# Reshaping a nanobody against a Bacteroidota mRNA interferase

The target was an mRNA interferase from Bacteroidota, or possibly one domain of it.

Target sequence: MVNKIRQYDIYWISLDPIIGSEMAKIRPCVVVSPNEMNQFLRTVVIIPITSTLKDYPWRINCTISGRNGSVATDQIKAIDTSRIGKKVGMLLTKEIELLKEVIQKMLID

Starting nanobody: QVQLVESGGGLVQAGGSLRLSCGASGTDSVLFYMGWYRQASGKQRELVASILMGGAINYADSVKGRFTISRDNAKNTVYLQMNSLKPEDTAVYYCKAIDYIDLDRYDYWGQGTQVTVSS

Predicted starting complex, target first:
């Protein structure tokens, strides 16, 4: 299962340690690291998707299984692949294009 | 429809060992989270150990170095090897699982198995 983590796919991912709480943060997250890295490293770069919508220019609206979500690019982080669960879906082409623009402005320009 | 059945509990002298097992039935998919909780008489239920389908493990501080959690994803079964048992480990041990189907979360609990550690 870990062998096929692909860029722009969405997975359930445990973001917090599960010490003392069964309610640990488990969120849908989109993988943004390139597939060349994903196949060789035990770490991937992800962006959580939140149901809380705010009008920040660095957040991208998306749809997952018919529900609205927000790609919270300000919360980009690396995680160990042992924390990755089931695939939920993938970003649409238009959502990927918007995300690339935001990442470029936020992290490069 | 998912059912969790614990086994392996019992009475053991301090310093002894027990191995708990919890099998899941009623699903073909690998459960995302499996873990063990325990509840001593008069106390709140507490996490003992957990393991994700991808292999990430977490232990309560009180059991680190003495207990080992593992799982068999093909069987949807979780194990807890309990070594160097102490009377304070006496509790009902509950198996817990969490699964996600699409965007919906499902929590499952076993009925519990008694572990009693005599001094």
């Amino acid at each position: 299962m870990v062998n096929k983590i692909r860029q722009y796919d969405i997975y359930w991912i445990s973001l917090d340690p599960i010490i003392g709480s069964e309610m640990a943060k488990i969120r849908p997250c989109v993988v943004v690291s390139p597939n060349e890295m994903n196949q060789f490293l035990r770490t991937v770069v992800i962006i959580p998707i939140t149901s809380t919508l705010k009008d920040y220019p660095w957040r991208i609206n998306c749809t997952i299984s018919g529900r609205n979500g927000s790609v919270a690019t300000d919360q980009i982080k690396a995680i160990d692949t042992s924390r990755i669960g089931k695939k939920v879906g993938m970003l649409l082409t238009k959502e990927i294009e918007l995300l690339k623009e935001v990442i470029q402005k936020m992290l490069i320009d | 429809q998912v059912q969790l059945v614990e086994s392996g509990g019992g009475l053991v002298q301090a310093g002894g060992s027990l191995r708990l097992s919890c099998g899941a039935s009623g699903t073909d998919s690998v459960l995302f989270y499996m873990g063990w909780y325990r509840q001593a008489s008069g106390k709140q239920r507490e996490l003992v150990a957990s393991i994700l389908m991808g292999g990430a493990i977490n232990y309560a501080d009180s059991v680190k170095g003495r207990f080992t959690i593992s799982r068999d994803n093909a069987k949807n079964t979780v194990y807890l090897q309990m070594n160097s048992l102490k009377p304070e480990d006496t509790a009902v041990y509950y198996c817990k699982a969490i699964d996600y189907i699409d965007l919906d979360r499902y929590d499952y609990w076993g009925q519990g198995t008694q572990v009693t550690v005599s001094s």

The site on the target combined hydrophobic strand residues (Trp12, Ile26, Ile64, Val88), the basic side chains of Arg67, Arg83 and Lys86, and a loop around Ile19. Nothing was measured in a laboratory: all structures and outcomes were computed. Each step altered the best design so far, called the template, and every change was in the nanobody.

## 1. Leu52Arg/Lys96Arg

Leu52 in CDR2 grazed the target's Ser14, Ser82 and Arg83, while Lys96 in CDR3 formed a salt bridge with its Glu22. The variant ranked far lower. No reliable pose emerged, possibly because Arg52 brought positive charge near the target's Arg83.

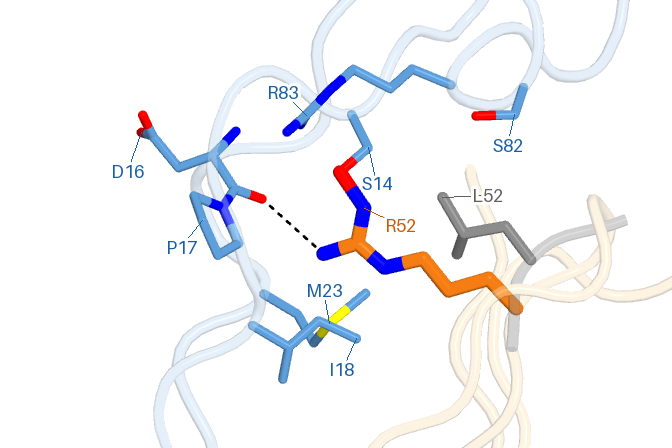
Leu52Arg near target Ser14, Ser82 and Arg83, with the old side chain gray, the new one orange and target residues blue. In every panel, a dashed line is a polar contact in that particular model; the description keeps to bonds found in a majority of the models.

## 2. Ser29Lys

Ser29 in CDR1 hydrogen-bonded to the target's Lys86. Lysine was predicted to be very damaging. The binding geometry became uncertain, and repulsion between the lysines was a plausible cause.

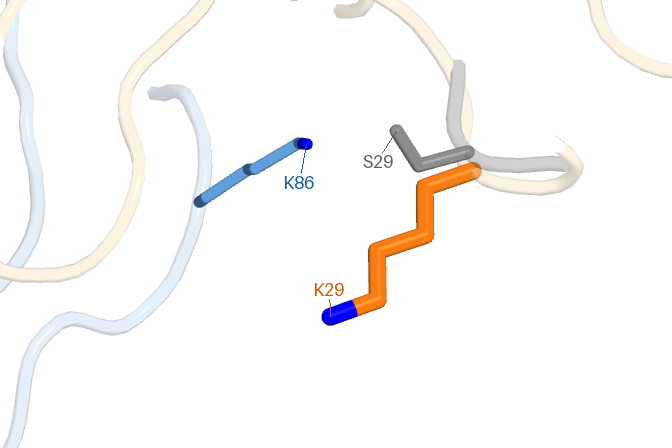
Ser29Lys beside target Lys86.

## 3. Ser29Thr/Asp102Gly

Ser29 bonded to the target's Lys86, and the backbone of Asp102 in CDR3 to its Trp12. This pair came out ahead in the prediction and became the template. Both hydrogen bonds persisted, so the contacts did not explain the gain, and neither change could be credited alone.

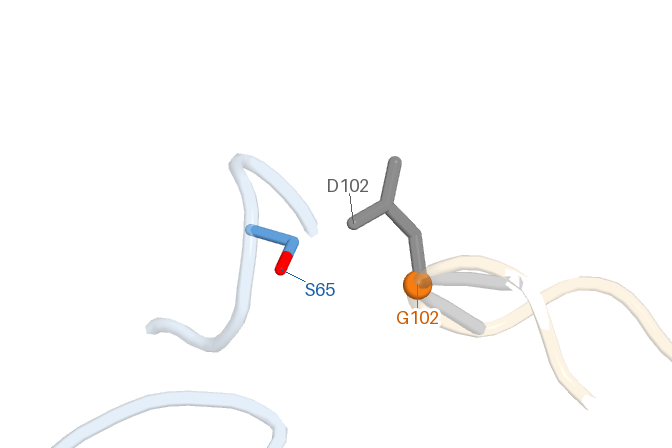
Asp102Gly near target Ser65.

## 4. Tyr100Asn/Gly102Asp

Tyr100 in CDR3 lay against the target's Trp12 and Ile26, with the backbone of Gly102 bonded to that tryptophan. The design ranked lower. Asn100 no longer reached Ile26, and the nanobody's Ala56 lost its backbone bond to target Ser82. A small polar residue probably covered the hydrophobic patch poorly, though restoring Asp102 may have contributed.

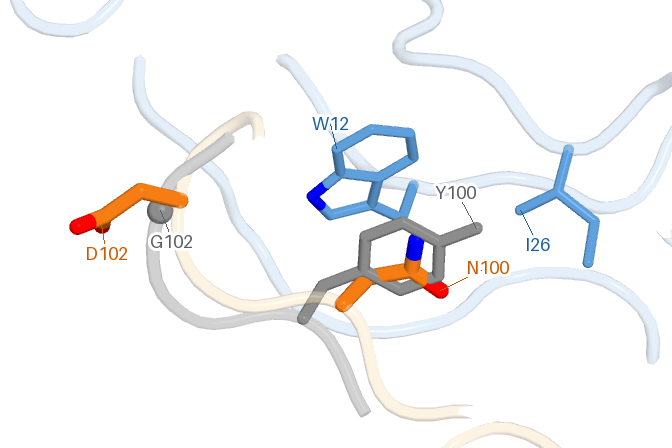
Tyr100Asn/Gly102Asp with target Trp12 and Ile26.

## 5. Leu52Asn/Gly55Lys

In CDR2, Leu52 skimmed the target's Ser14, Ser82 and Arg83, and Gly55 just reached Ser82. The prediction put this variant far behind. It could not be placed reliably; lost hydrophobicity or added positive charge might have been responsible.

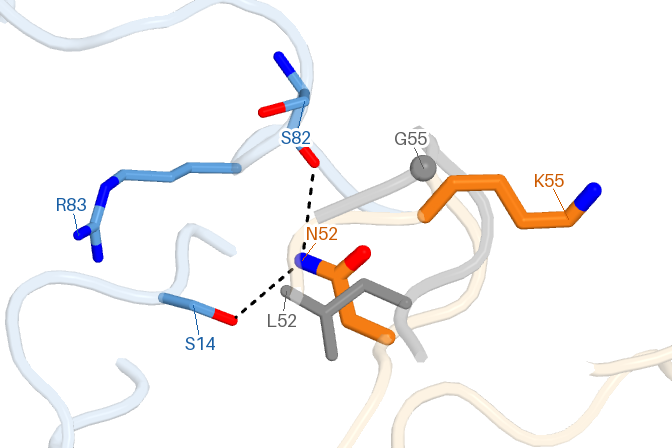
Leu52Asn/Gly55Lys by target Ser14, Ser82 and Arg83.

## 6. Tyr33Ser/Asn58Val

Tyr33 in CDR1 had no consistent partner, and Asn58 in CDR2 brushed the target's Pro17, Ile18 and Ile19. These changes were expected to reduce affinity sharply. No dependable pose was available to explain this, although Tyr33 may have supported the nanobody's own loops.

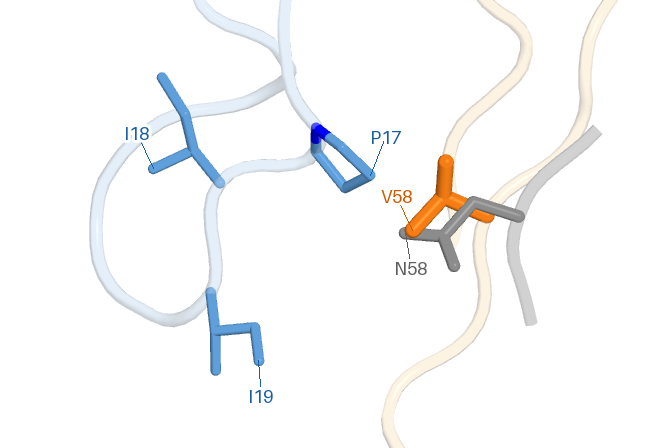
Asn58Val beside target Pro17, Ile18 and Ile19.

## 7. Tyr100Ala/Leu103Val

Tyr100 covered the target's Trp12 and Ile26, while Leu103 in CDR3 nestled among its Trp12, Ile64, Arg67 and Val88. The variant came out behind in the prediction. Ala100 lost Ile26, and Val103 lost Trp12 and Val88. New packing by the nanobody's Phe32, Leu47 and Leu52 apparently failed to make up for the shorter side chains.

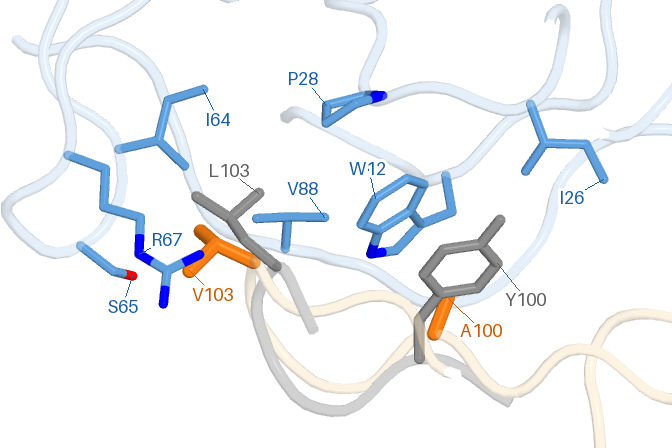
Tyr100Ala/Leu103Val among target Trp12, Ile26, Ile64, Arg67 and Val88.

## 8. Leu103Val/Arg105Val

Leu103 occupied the patch around the target's Ile64 and Val88, whereas Arg105 in CDR3 made no lasting contact. The pair ranked far lower. Its pose was unresolved, leaving open whether a shorter residue 103 or an altered CDR3 shape was to blame.

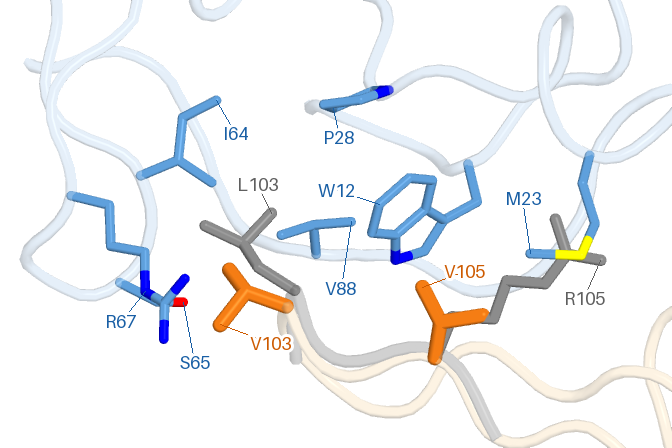
Leu103Val/Arg105Val with target Trp12, Met23, Ile64, Arg67 and Val88.

## 9. Tyr33His/Tyr100Ile

Tyr33 lacked a stable contact, and Tyr100 rested on the target's Trp12 and Ile26. Replacing both was predicted to be severely damaging. As in step 6, no trustworthy pose was found, hinting that Tyr33 mattered, although neither step isolated it.

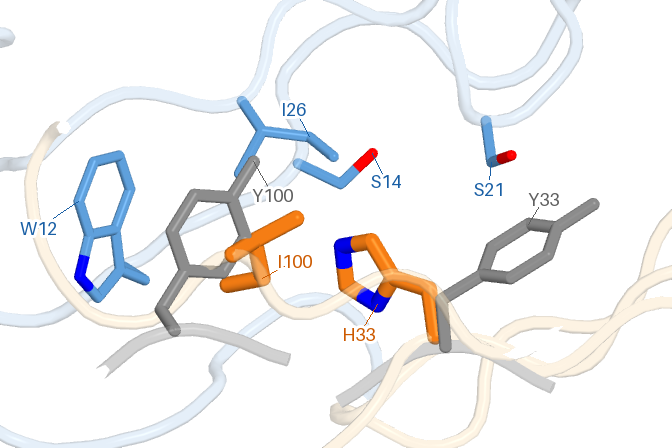
Tyr33His/Tyr100Ile laid onto the earlier design's pose, near target Trp12, Ser14, Ser21 and Ile26.

## 10. Leu103Thr

Leu103 touched the target's Trp12, Ile64, Arg67 and Val88. Threonine ranked lower. It stayed against Ile64 and Arg67 and added a hydrogen bond to the latter, but lost Trp12 and Val88. Hydrophobic reach seemed to be worth more here than the new bond.

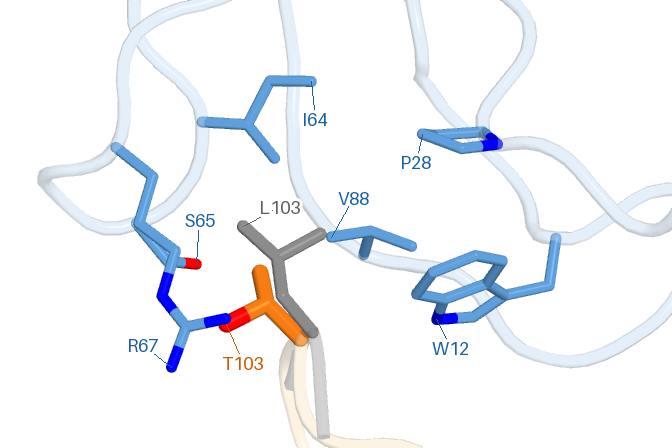
Leu103Thr among target Trp12, Ile64, Arg67 and Val88.

## 11. Met53Arg/Asp104Glu

Met53 in CDR2 lay across the target's Gly85 and Lys86, and Asp104 in CDR3 formed a salt bridge with its Arg67. The design fell far behind in the prediction. Glu104 kept the bridge, but Arg53 made only glancing contact, and the nanobody's Thr29 and Val30 lost their hydrogen bonds to Lys86. This suggested that arginine sat poorly beside that lysine, though Glu104 could have shared the blame.

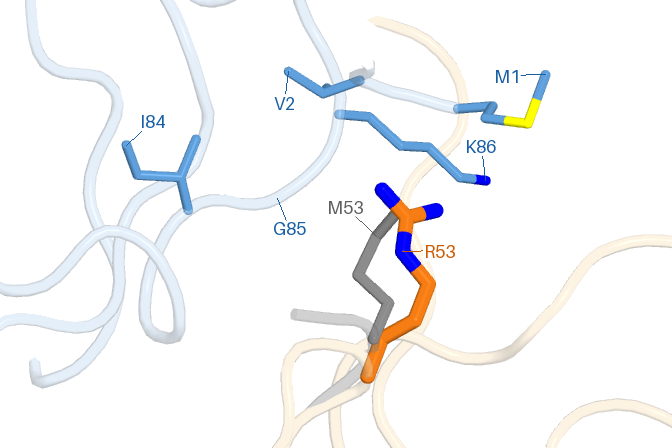
Met53Arg near target Met1, Val2, Gly85 and Lys86.

## 12. Tyr100Phe

The ring of Tyr100 sat against the target's Trp12 and Ile26. Removing its hydroxyl was expected to enhance affinity, and this variant became the template. Phe100 kept the same partners, while the nanobody's Leu52 settled against target Arg83. A less polar ring probably suited the hydrophobic patch better.

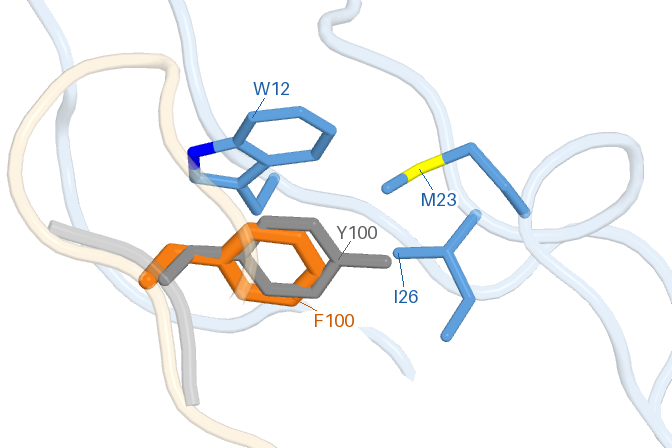
Tyr100Phe with target Trp12, Met23 and Ile26.

## 13. Leu52Arg/Asp99Ser

Leu52 now leaned on the target's Arg83, and Asp99 in CDR3 formed a salt bridge with its Lys86. The variant ranked far lower. It had no convincing pose, perhaps because both changes made the nanobody more positive opposite a basic surface.

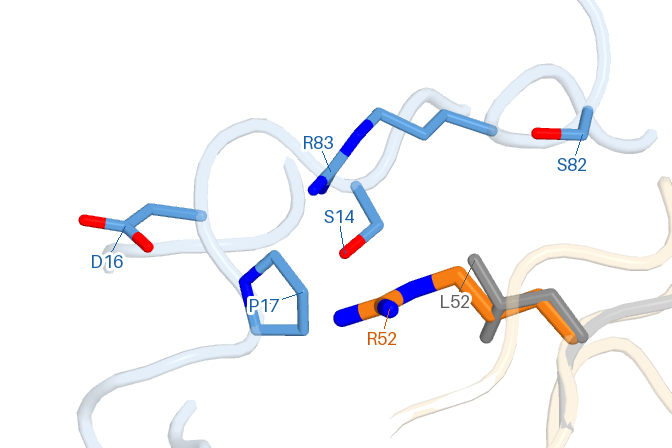
Leu52Arg laid onto the earlier design's pose, near target Ser14, Ser82 and Arg83.

## 14. Thr29Gln

Thr29 hydrogen-bonded to the target's Lys86. Glutamine was predicted to be tolerated, ranking about level, and the template kept threonine. Gln29 only grazed the lysine, suggesting that this bond was dispensable.

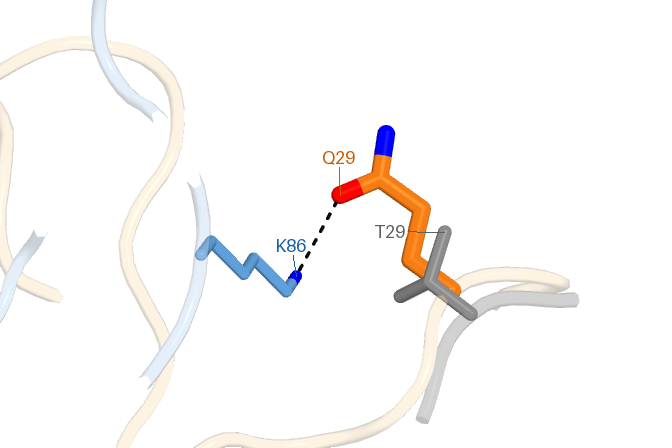
Thr29Gln beside target Lys86.

## 15. Phe32Tyr/Asn58Ser

Phe32 in CDR1 contacted the target's Ile26 and Gly85, and Asn58 its Pro17. The pair was predicted to be advantageous and was carried forward. Tyr32 kept that packing, extended it to target Ser14, and hydrogen-bonded to the backbone of Ser14 and Arg83. Ser58 lay against target Ile18 and Ile19, bonding to the latter's backbone, and the nanobody's Tyr33 and Leu47 also engaged this loop. Either new hydroxyl, or both, may have helped by anchoring the target's main chain.

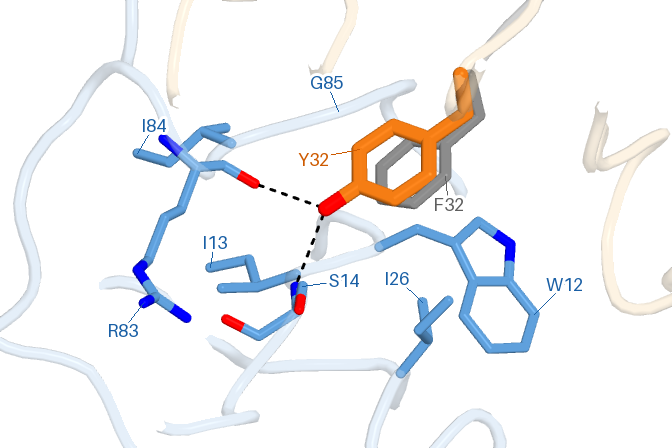
Phe32Tyr among target Ser14, Ile26, Arg83 and Gly85.

## 16. Met53Glu/Phe100Tyr

Met53 covered the target's Gly85 and Lys86, and Phe100 its Trp12 and Ile26. This design ranked lower. Tyr100 kept its partners, but Glu53 hardly reached Lys86. The nanobody's Thr29 lost its bond to that lysine, and its Tyr33 and Tyr37 lost contacts with target Gly20. Opposite charge seemed a poor substitute for methionine's packing, although undoing step 12 probably cost something too.

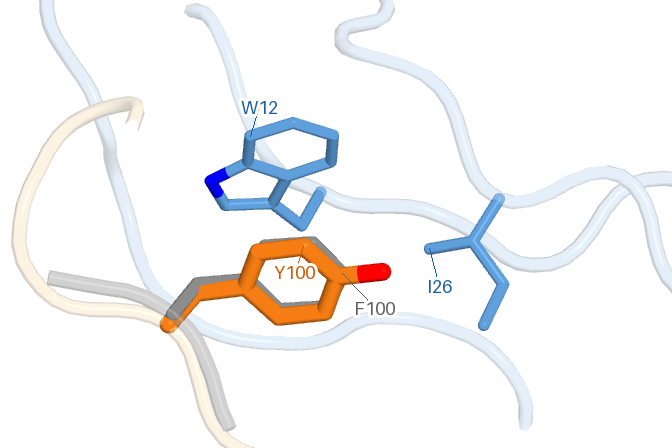
Phe100Tyr against target Trp12 and Ile26.

## 17. Ser50Pro/Leu103Arg

Ser50 in CDR2 touched the target's Ile19 and bonded to its backbone, while Leu103 met target Ile64, Arg67 and Val88. A large drop in affinity was expected. Pro50, lacking a hydroxyl, touched target Ile18 instead, and the nanobody's Tyr33 and Tyr37 lost contacts with that loop. Arg103 bonded to the backbone of target Ile64, Arg67 and Asn68 but left Val88. The new bonds apparently could not offset these losses.

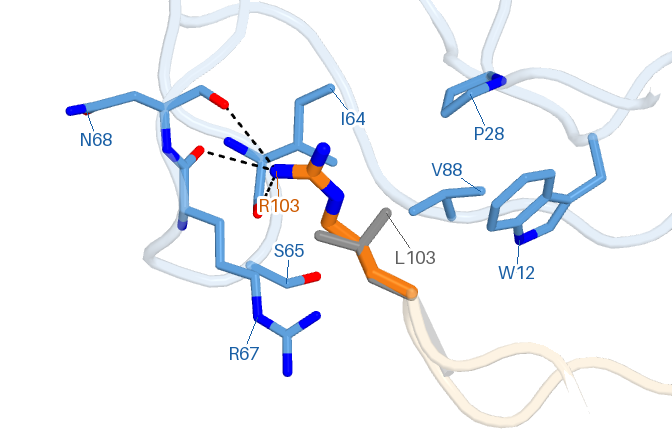
Leu103Arg near target Ile64, Arg67, Asn68 and Val88.

## The final design

The best design came from step 15. It carried Ser29Thr/Phe32Tyr/Asn58Ser/Tyr100Phe/Asp102Gly, ranked far higher than the starting nanobody and had a confidently predicted interface.

Final nanobody: QVQLVESGGGLVQAGGSLRLSCGASGTDTVLYYMGWYRQASGKQRELVASILMGGAISYADSVKGRFTISRDNAKNTVYLQMNSLKPEDTAVYYCKAIDFIGLDRYDYWGQGTQVTVSS

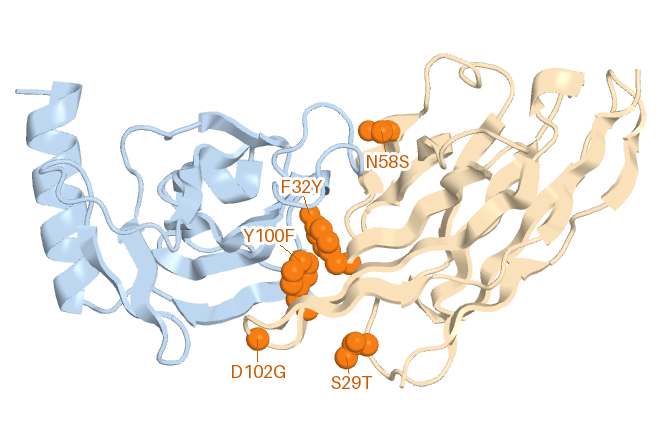
The final complex, with the target pale blue, the nanobody pale orange and side chains that differ from the start as orange spheres.

## What the predictions favored

The predictions favored substantial hydrophobic side chains in CDR3: Phe100 on the target's Trp12 and Ile26, and Leu103 on its Ile64, Arg67 and Val88. Variants with smaller or more polar residues there all fell behind. In CDR2, the preferred designs kept Leu52 against target Arg83 and Met53 against target Gly85 and Lys86.

Around this packing, the best design directed the hydroxyls of Tyr32, Tyr37, Ser50 and Ser58 at the target's backbone, especially at Ile19 and Gly20, which the nanobody's Tyr33 also covered. Its acidic Asp99 and Asp104 paired with target Lys86 and Arg67, respectively. Nanobody position 29 accepted neutral polar residues, and position 102 needed no side chain to bond to target Trp12.

The clearest thing to avoid was added positive charge near the target's basic residues. Every variant with lysine or arginine at nanobody position 29, 52, 53, 55 or 103 ranked far lower, although only Ser29Lys was tested alone. Extra hydrogen bonds were favored when the hydrophobic packing was preserved alongside them.